# Substitutions in a minibinder against LSm5

The binder covers a surface of LSm5, the U6 snRNA-associated Sm-like protein, that is built mostly from β-strands. It offers an exposed strand edge and, beside it, a patch of nonpolar side chains bordered by polar and charged ones.

Target sequence: MTFSNPSTSNPSLLLPFELIDKCIGSKIHIIMKTDREIVGTFLGFDDFVNVVLEDVTEFENTPEGRRITKLDQILLNGNNITMLVPGGQGPEI

Starting binder, 92 residues: SEEALVEMMVDRAVRKMEKKGKIEDFEINIRIRGLSEKENEELGRKVKKIAKEAGSFSELRSRLIKLILEFLSLIPPGDPWKLYINFRKLPN

This is the structural model for those sequences.
């Protein structure tokens, strides 16, 4: 079996997993590889930094302006994430 | 694990629905960014079918988890994806 390890794709995750684990139940702000940002209540994550949020607001910059989408729950696979910011206020609401 | 997170996500959604009404009171929308539009249409149809057929929130939870994992398996390893779950109480 051939392993291709993308472990370096999330340099912004410098916090120890122990500290990230303590953020469960709190709001976090996620910055994606695309021009999208997500704010929501952090429910959990795994060793590959796939993350689940609820009460989510997604912000997307498009040629037509910034699009704001409300979602109940989202699961992001870790390949999408550039930065995870505990305590997340996000961009202007 | 991916499976454990899907289970957590669906369980939380189903618990919120259960507190607020019966299965038939809700529209459940599930999409996966990373699938084709055709694949998401098929996913949506199957979600609606499960919601009509499930006789309990426990059955709804179990069948939705299985369905989501089946569709996630269609995405090539390493490709980015996002799973969205939304439920909306239907107006009376």
């Amino acid at each position: 079996m051939t392993f291709s390890n993308p472990s370096t794709s999330n340099p912004s995750l410098l916090l120890p997993f122990e500290l990230i684990d303590k953020c469960i139940g709190s709001k976090i702000h996620i910055i994606m590889k695309t021009d999208r940002e997500i704010v929501g209540t952090f429910l959990g994550f795994d060793d590959f930094v796939n993350v689940v949020l609820e009460d989510v607001t997604e912000f997307e910059n498009t040629p037509e302006g910034r699009r704001i989408t409300k979602l109940d729950q989202i699961l992001l696979n870790g390949n999408n994430i550039t930065m995870l910011v505990p305590g997340g206020q996000g961009p202007e609401i | 694990s991916e499976e454990a997170l899907v289970e957590m996500m669906v369980d939380r959604a189903v618990r919120k629905m259960e507190k607020k009404g019966k299965i038939e009171d809700f529209e459940i929308n599930i999409r996966i960014r990373g699938l084709s539009e055709k694949e998401n249409e098929e996913l949506g149809r199957k979600v609606k079918k499960i919601a009509k057929e499930a006789g309990s929130f426990s059955e709804l939870r179990s069948r939705l988890i299985k369905l989501i994992l089946e569709f996630l398996s269609l995405i090539p390893p390493g490709d980015p994806w996002k799973l969205y779950i939304n439920f909306r109480k239907l107006p009376n």

The binder's first helix lies across target L43, F45, V52 and L75. Its second strand pairs with the target's edge, through backbone hydrogen bonds from binder L83 and I85 to target L75 and Q73. All structures and binding effects described here are computed predictions, and none has been measured. Each design makes one substitution in the best design so far and is compared with it.

## Design 1: R12K

R12K is predicted to leave binding about as it is. In the first helix, lysine rests against target L43 and forms a salt bridge with target E54, just as arginine does. Either long, positive side chain seems to serve, and R12 stays.

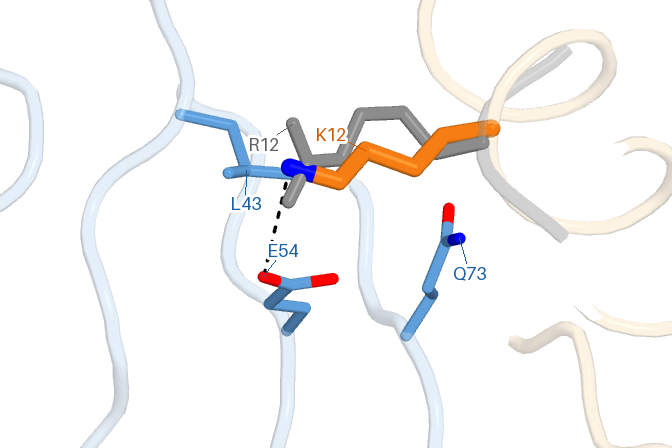
R12K beside target L43, E54 and Q73, with the old side chain gray, the new one orange and target residues blue. Each close-up shows one of several predicted models, with close polar atoms joined by dashes; the text counts only contacts that most of the models share.

## Design 2: Y84I

Introducing Y84I raises the binder's predicted affinity. Tyrosine on the second strand touches target L71 and I74, whereas isoleucine touches only L71; elsewhere, binder R12 gains packing against target E54. Branching at the β-carbon suits a strand, which may matter more here than the lost contact. Y84I is carried forward.

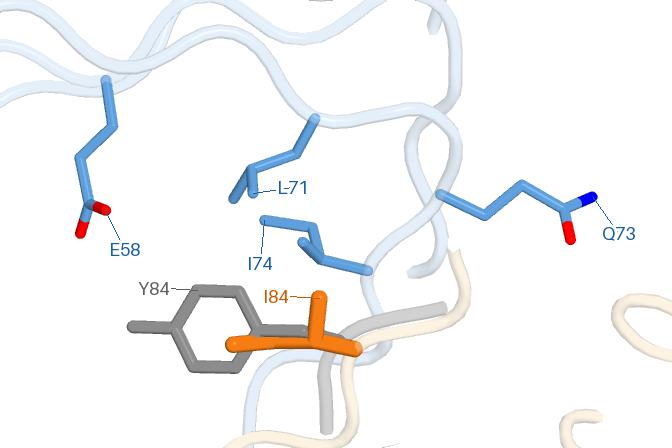
Y84I with target E58, L71, Q73 and I74.

## Design 3: A13M

Computed affinity following A13M turns out higher. Both residues only graze target Q73 from the first helix, and binder R12 loses its packing against target E54, so the contacts do not explain the gain. A13M is kept.

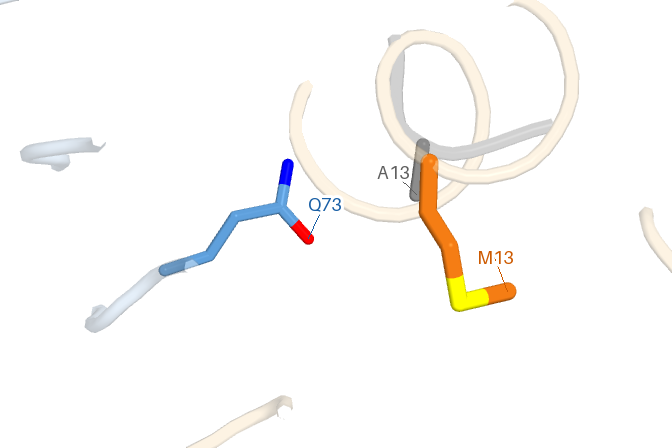
A13M near target Q73.

## Design 4: S1H

Expected affinity after S1H is essentially unchanged. The N-terminal serine brushes target D46, while histidine lies against target F48. Binder E2 also loses its backbone hydrogen bond to target D46, perhaps offsetting the new contact. S1 stays.

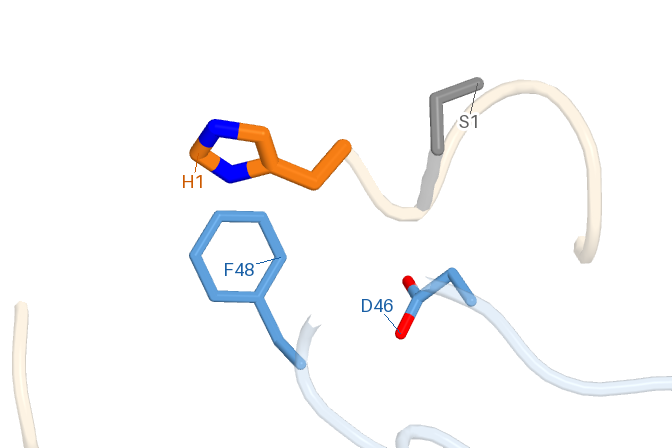
S1H with target D46 and F48.

## Design 5: L5R

If L5R is applied, binding is predicted to fall sharply. Leucine in the first helix nestles among target F45, D46, N50, V52 and L75. Arginine loses the D46 and N50 contacts, and the hydrogen bond from binder E2 to D46 disappears. A long, charged side chain probably fits this largely nonpolar pocket poorly. L5 stays.

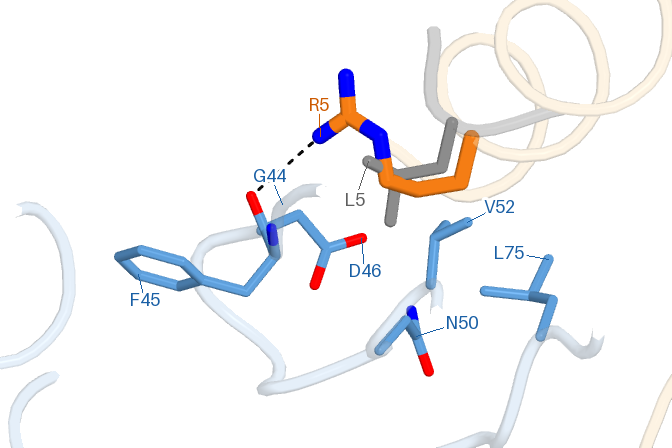
L5R among target F45, D46, N50, V52 and L75.

## Design 6: L5I

What L5I does to modelled binding is weaken it greatly. Isoleucine keeps leucine's contacts except for target N50. Binder E2 again loses its bond to target D46, although binder I84 now reaches target I74. Since the two side chains are nonpolar isomers, the pocket appears to select for shape. Leucine is retained.

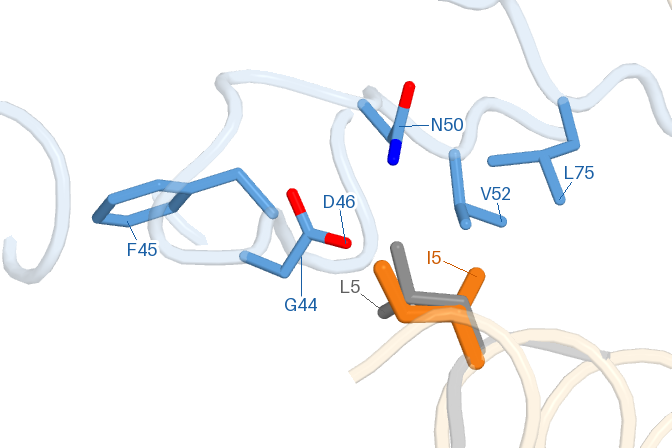
L5I with target F45, D46, N50, V52 and L75.

## Design 7: W81Y

Introducing W81Y keeps predicted affinity about level. In the loop before the second strand, either ring lies against target L75 and N77, with backbone hydrogen bonds to target N77 and N80. Added bonds from binder Y81 and D79 to N77 bring no clear benefit. Either aromatic seems adequate, and W81 stays.

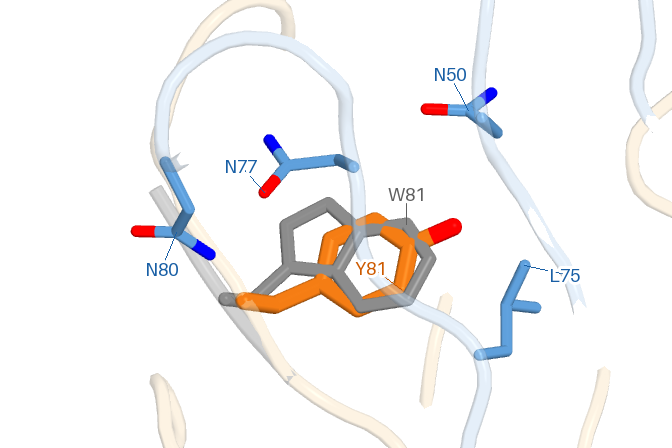
W81Y beside target N50, L75, N77 and N80.

## Design 8: L5V

Computed affinity following L5V turns out lower. Valine, like isoleucine, misses target N50 while holding the rest of the pocket, and binder R12 gains packing on target E54. Both β-branched residues suit a helix less well than leucine and may fill the pocket less snugly. L5 remains.

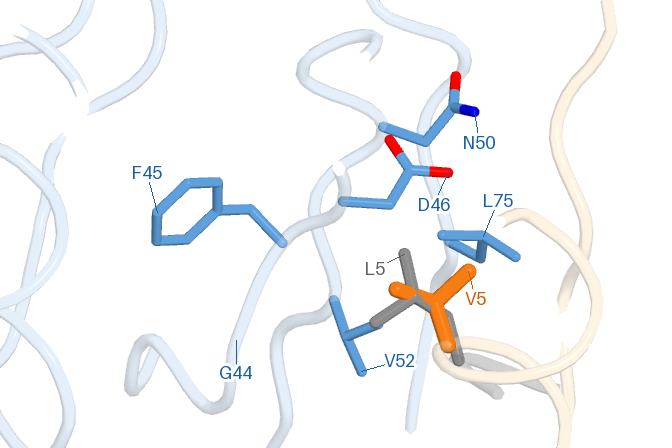
L5V among target F45, D46, N50, V52 and L75.

## Design 9: K38E

Predicted affinity after K38E is about the same. Neither residue makes a lasting target contact from this site in the second helix, which probably explains why reversing the charge matters so little. K38 stays.

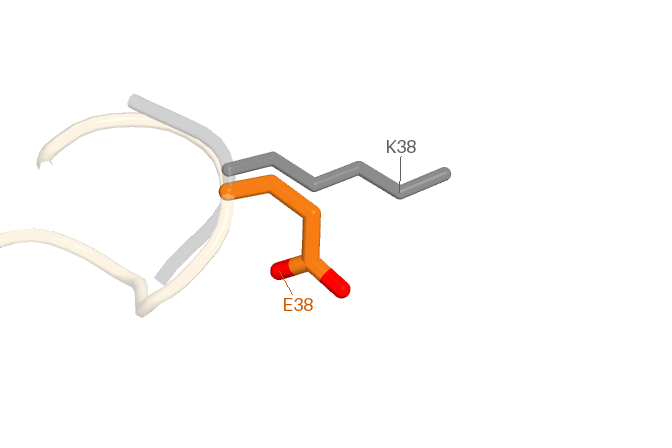
K38E, with no target residue close enough to draw.

## Design 10: M9H

If M9H is applied, binding is expected to drop steeply. Methionine in the first helix fits against target V52, Q73, I74 and L75, and makes a backbone hydrogen bond to Q73. With histidine, the binder cannot be placed reliably, so its contacts are unknown. A rigid, polar ring is plausibly a poor replacement for a flexible, nonpolar chain. M9 is retained.

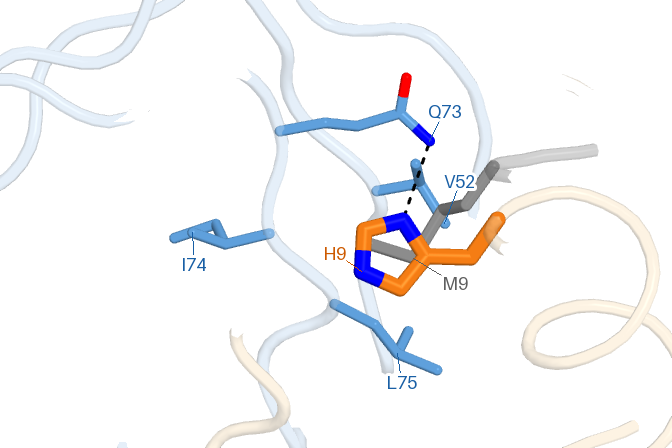
M9H with target V52, Q73, I74 and L75.

## Design 11: R33E

What R33E does to predicted binding is strengthen it. Arginine on the binder's first strand sits close to the likewise positive target R36, whereas glutamate forms a salt bridge with it. Binder K82 also gains contact with target I74. Turning repulsion into attraction is the likely cause, and R33E is carried forward.

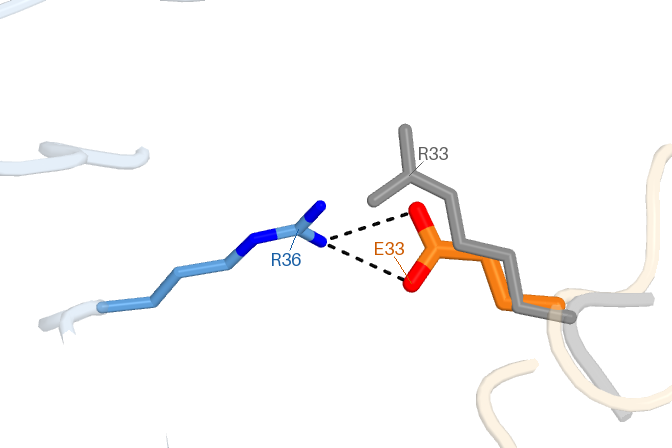
R33E beside target R36.

## Design 12: L5R

Introducing L5R into the best design so far, which now carries E33, lowers its modelled affinity. Arginine again keeps target F45, V52 and L75 but loses D46 and N50. This time the hydrogen bond from binder E2 to target D46 survives, as it does with valine, which may explain why these two losses are milder than the others at this position. L5 stays.

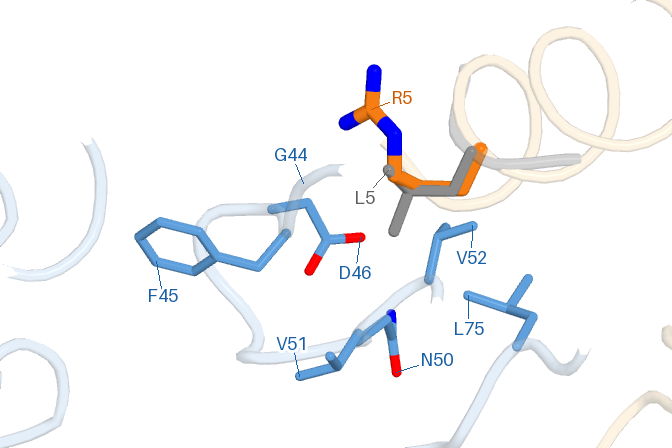
L5R with target F45, D46, N50, V51, V52 and L75.

## Design 13: K82M

Computed affinity following K82M turns out higher. Lysine on the second strand makes a salt bridge with target E58 but also lies near the positive target R36. Methionine gives up both interactions and preserves the packing against target I74 and L76, while binder P80 gains contact with target N79. A neutral chain seems to suit this mixed neighborhood better, even at the cost of a salt bridge. K82M is kept.

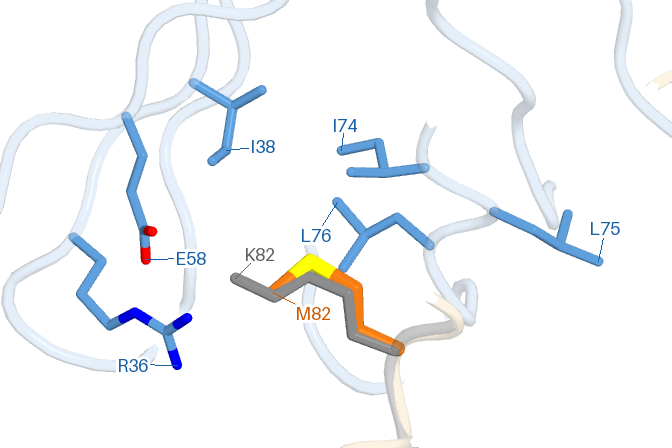
K82M among target R36, E58, I74 and L76.

## Design 14: E2I

Expected affinity after E2I is little changed. At the start of the first helix, the backbone hydrogen bond to target D46 gives way to glancing contacts with target D46, N50 and L75. That bond thus appears dispensable, so its loss alone is unlikely to explain the large drops at binder position 5. E2 stays.

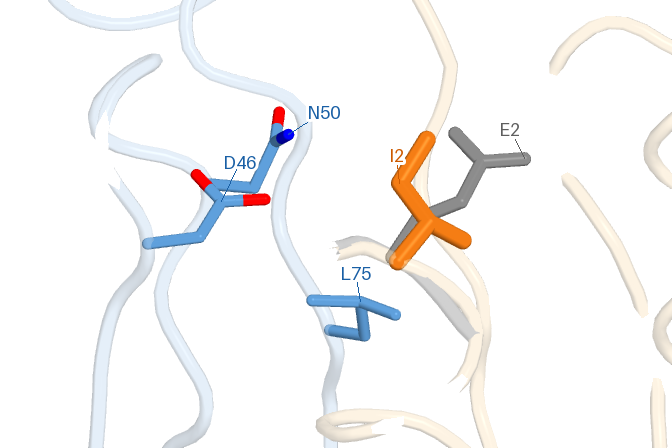
E2I near target D46, N50 and L75.

## Design 15: I84Y

If I84Y is applied, predicted binding goes down. The restored tyrosine keeps target L71, regains I74 and hydrogen-bonds to target R36. Meanwhile, binder M82 trades target I74 for M32, and binder P80 loses target N79. The large ring may disturb its neighbors' packing, or simply suit this strand less well. Isoleucine comes out ahead in both backgrounds and stays.

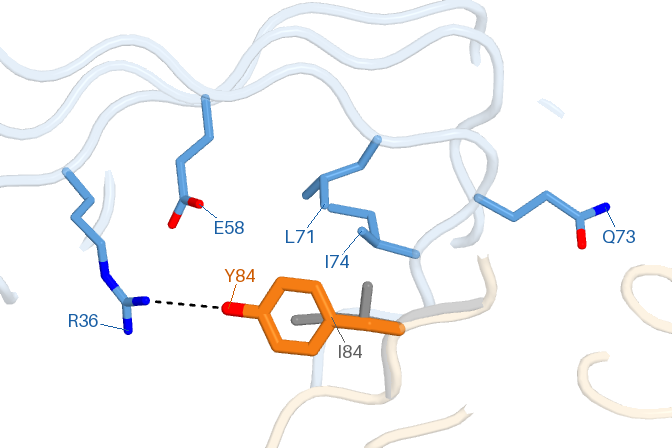
I84Y with target R36, E58, L71, Q73 and I74.

## Design 16: N86Q

N86Q is modelled to leave binding much as it is. On the second strand, both amides rest on target L71 and hydrogen-bond to the backbone of target D72, so the extra methylene apparently adds little. N86 stays.

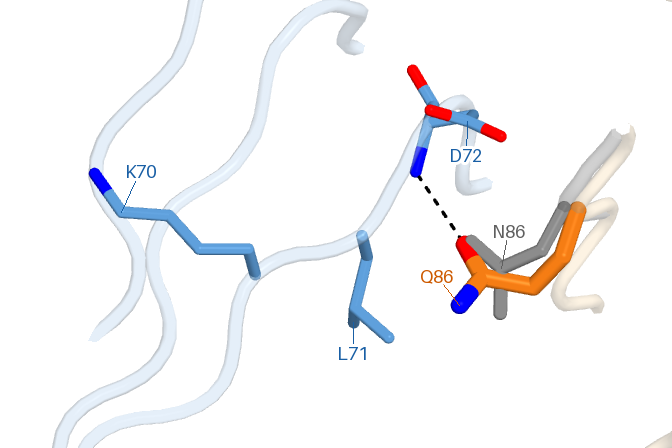
N86Q beside target K70, L71 and D72.

## Design 17: V6L

Introducing V6L keeps predicted affinity roughly where it is. Both residues only skim target L75 from the first helix, suggesting a peripheral position. A new contact between binder F87 and target Q73 brings no evident gain, and V6 stays.

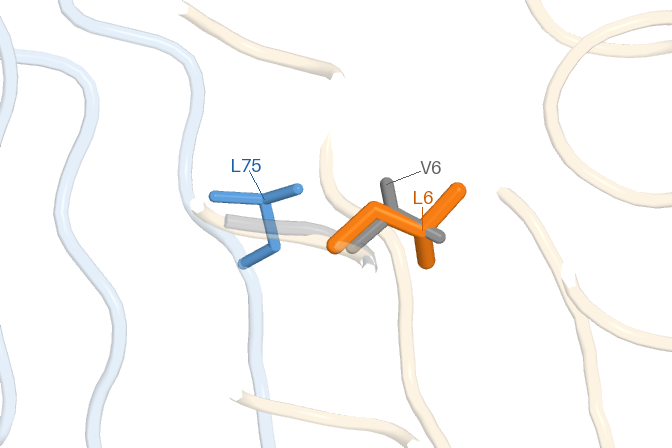
V6L near target L75.

## The best design overall

Design 13, carrying A13M/R33E/K82M/Y84I, ranks highest. It is predicted to bind far better than the starting binder, and its interface is modelled with confidence.

Final sequence: SEEALVEMMVDRMVRKMEKKGKIEDFEINIRIEGLSEKENEELGRKVKKIAKEAGSFSELRSRLIKLILEFLSLIPPGDPWMLIINFRKLPN

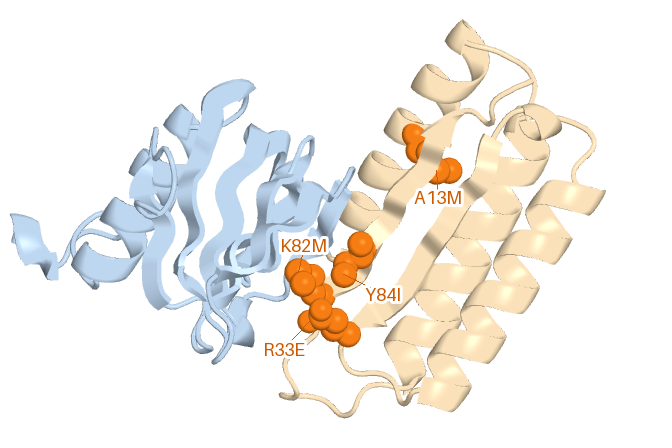
The whole final complex, with the target pale blue, the binder pale orange and side chains that differ from the start as orange spheres.

## What LSm5 wants from a binder

The predictions favor a nonpolar helix face alongside a strand paired with target Q73 and L75. On the binder's helix, they favor leucine at position 5, reaching target F45, N50, V52 and L75, and methionine at 9, against target V52 and I74. Arginine or lysine at 12 pairs with target E54, and methionine at 13 helps for reasons the contacts leave open.

On the binder's strands, they favor glutamate at 33 opposite target R36, neutral methionine at 82 over target I74 and L76, and compact isoleucine at 84 against target L71. Tryptophan or tyrosine serves at loop position 81, and the substitutions tried at 1, 2, 6, 38 and 86 make little difference.

The predictions argue against arginine or β-branched residues at binder position 5, histidine at 9, tyrosine at 84 and positive charge near target R36.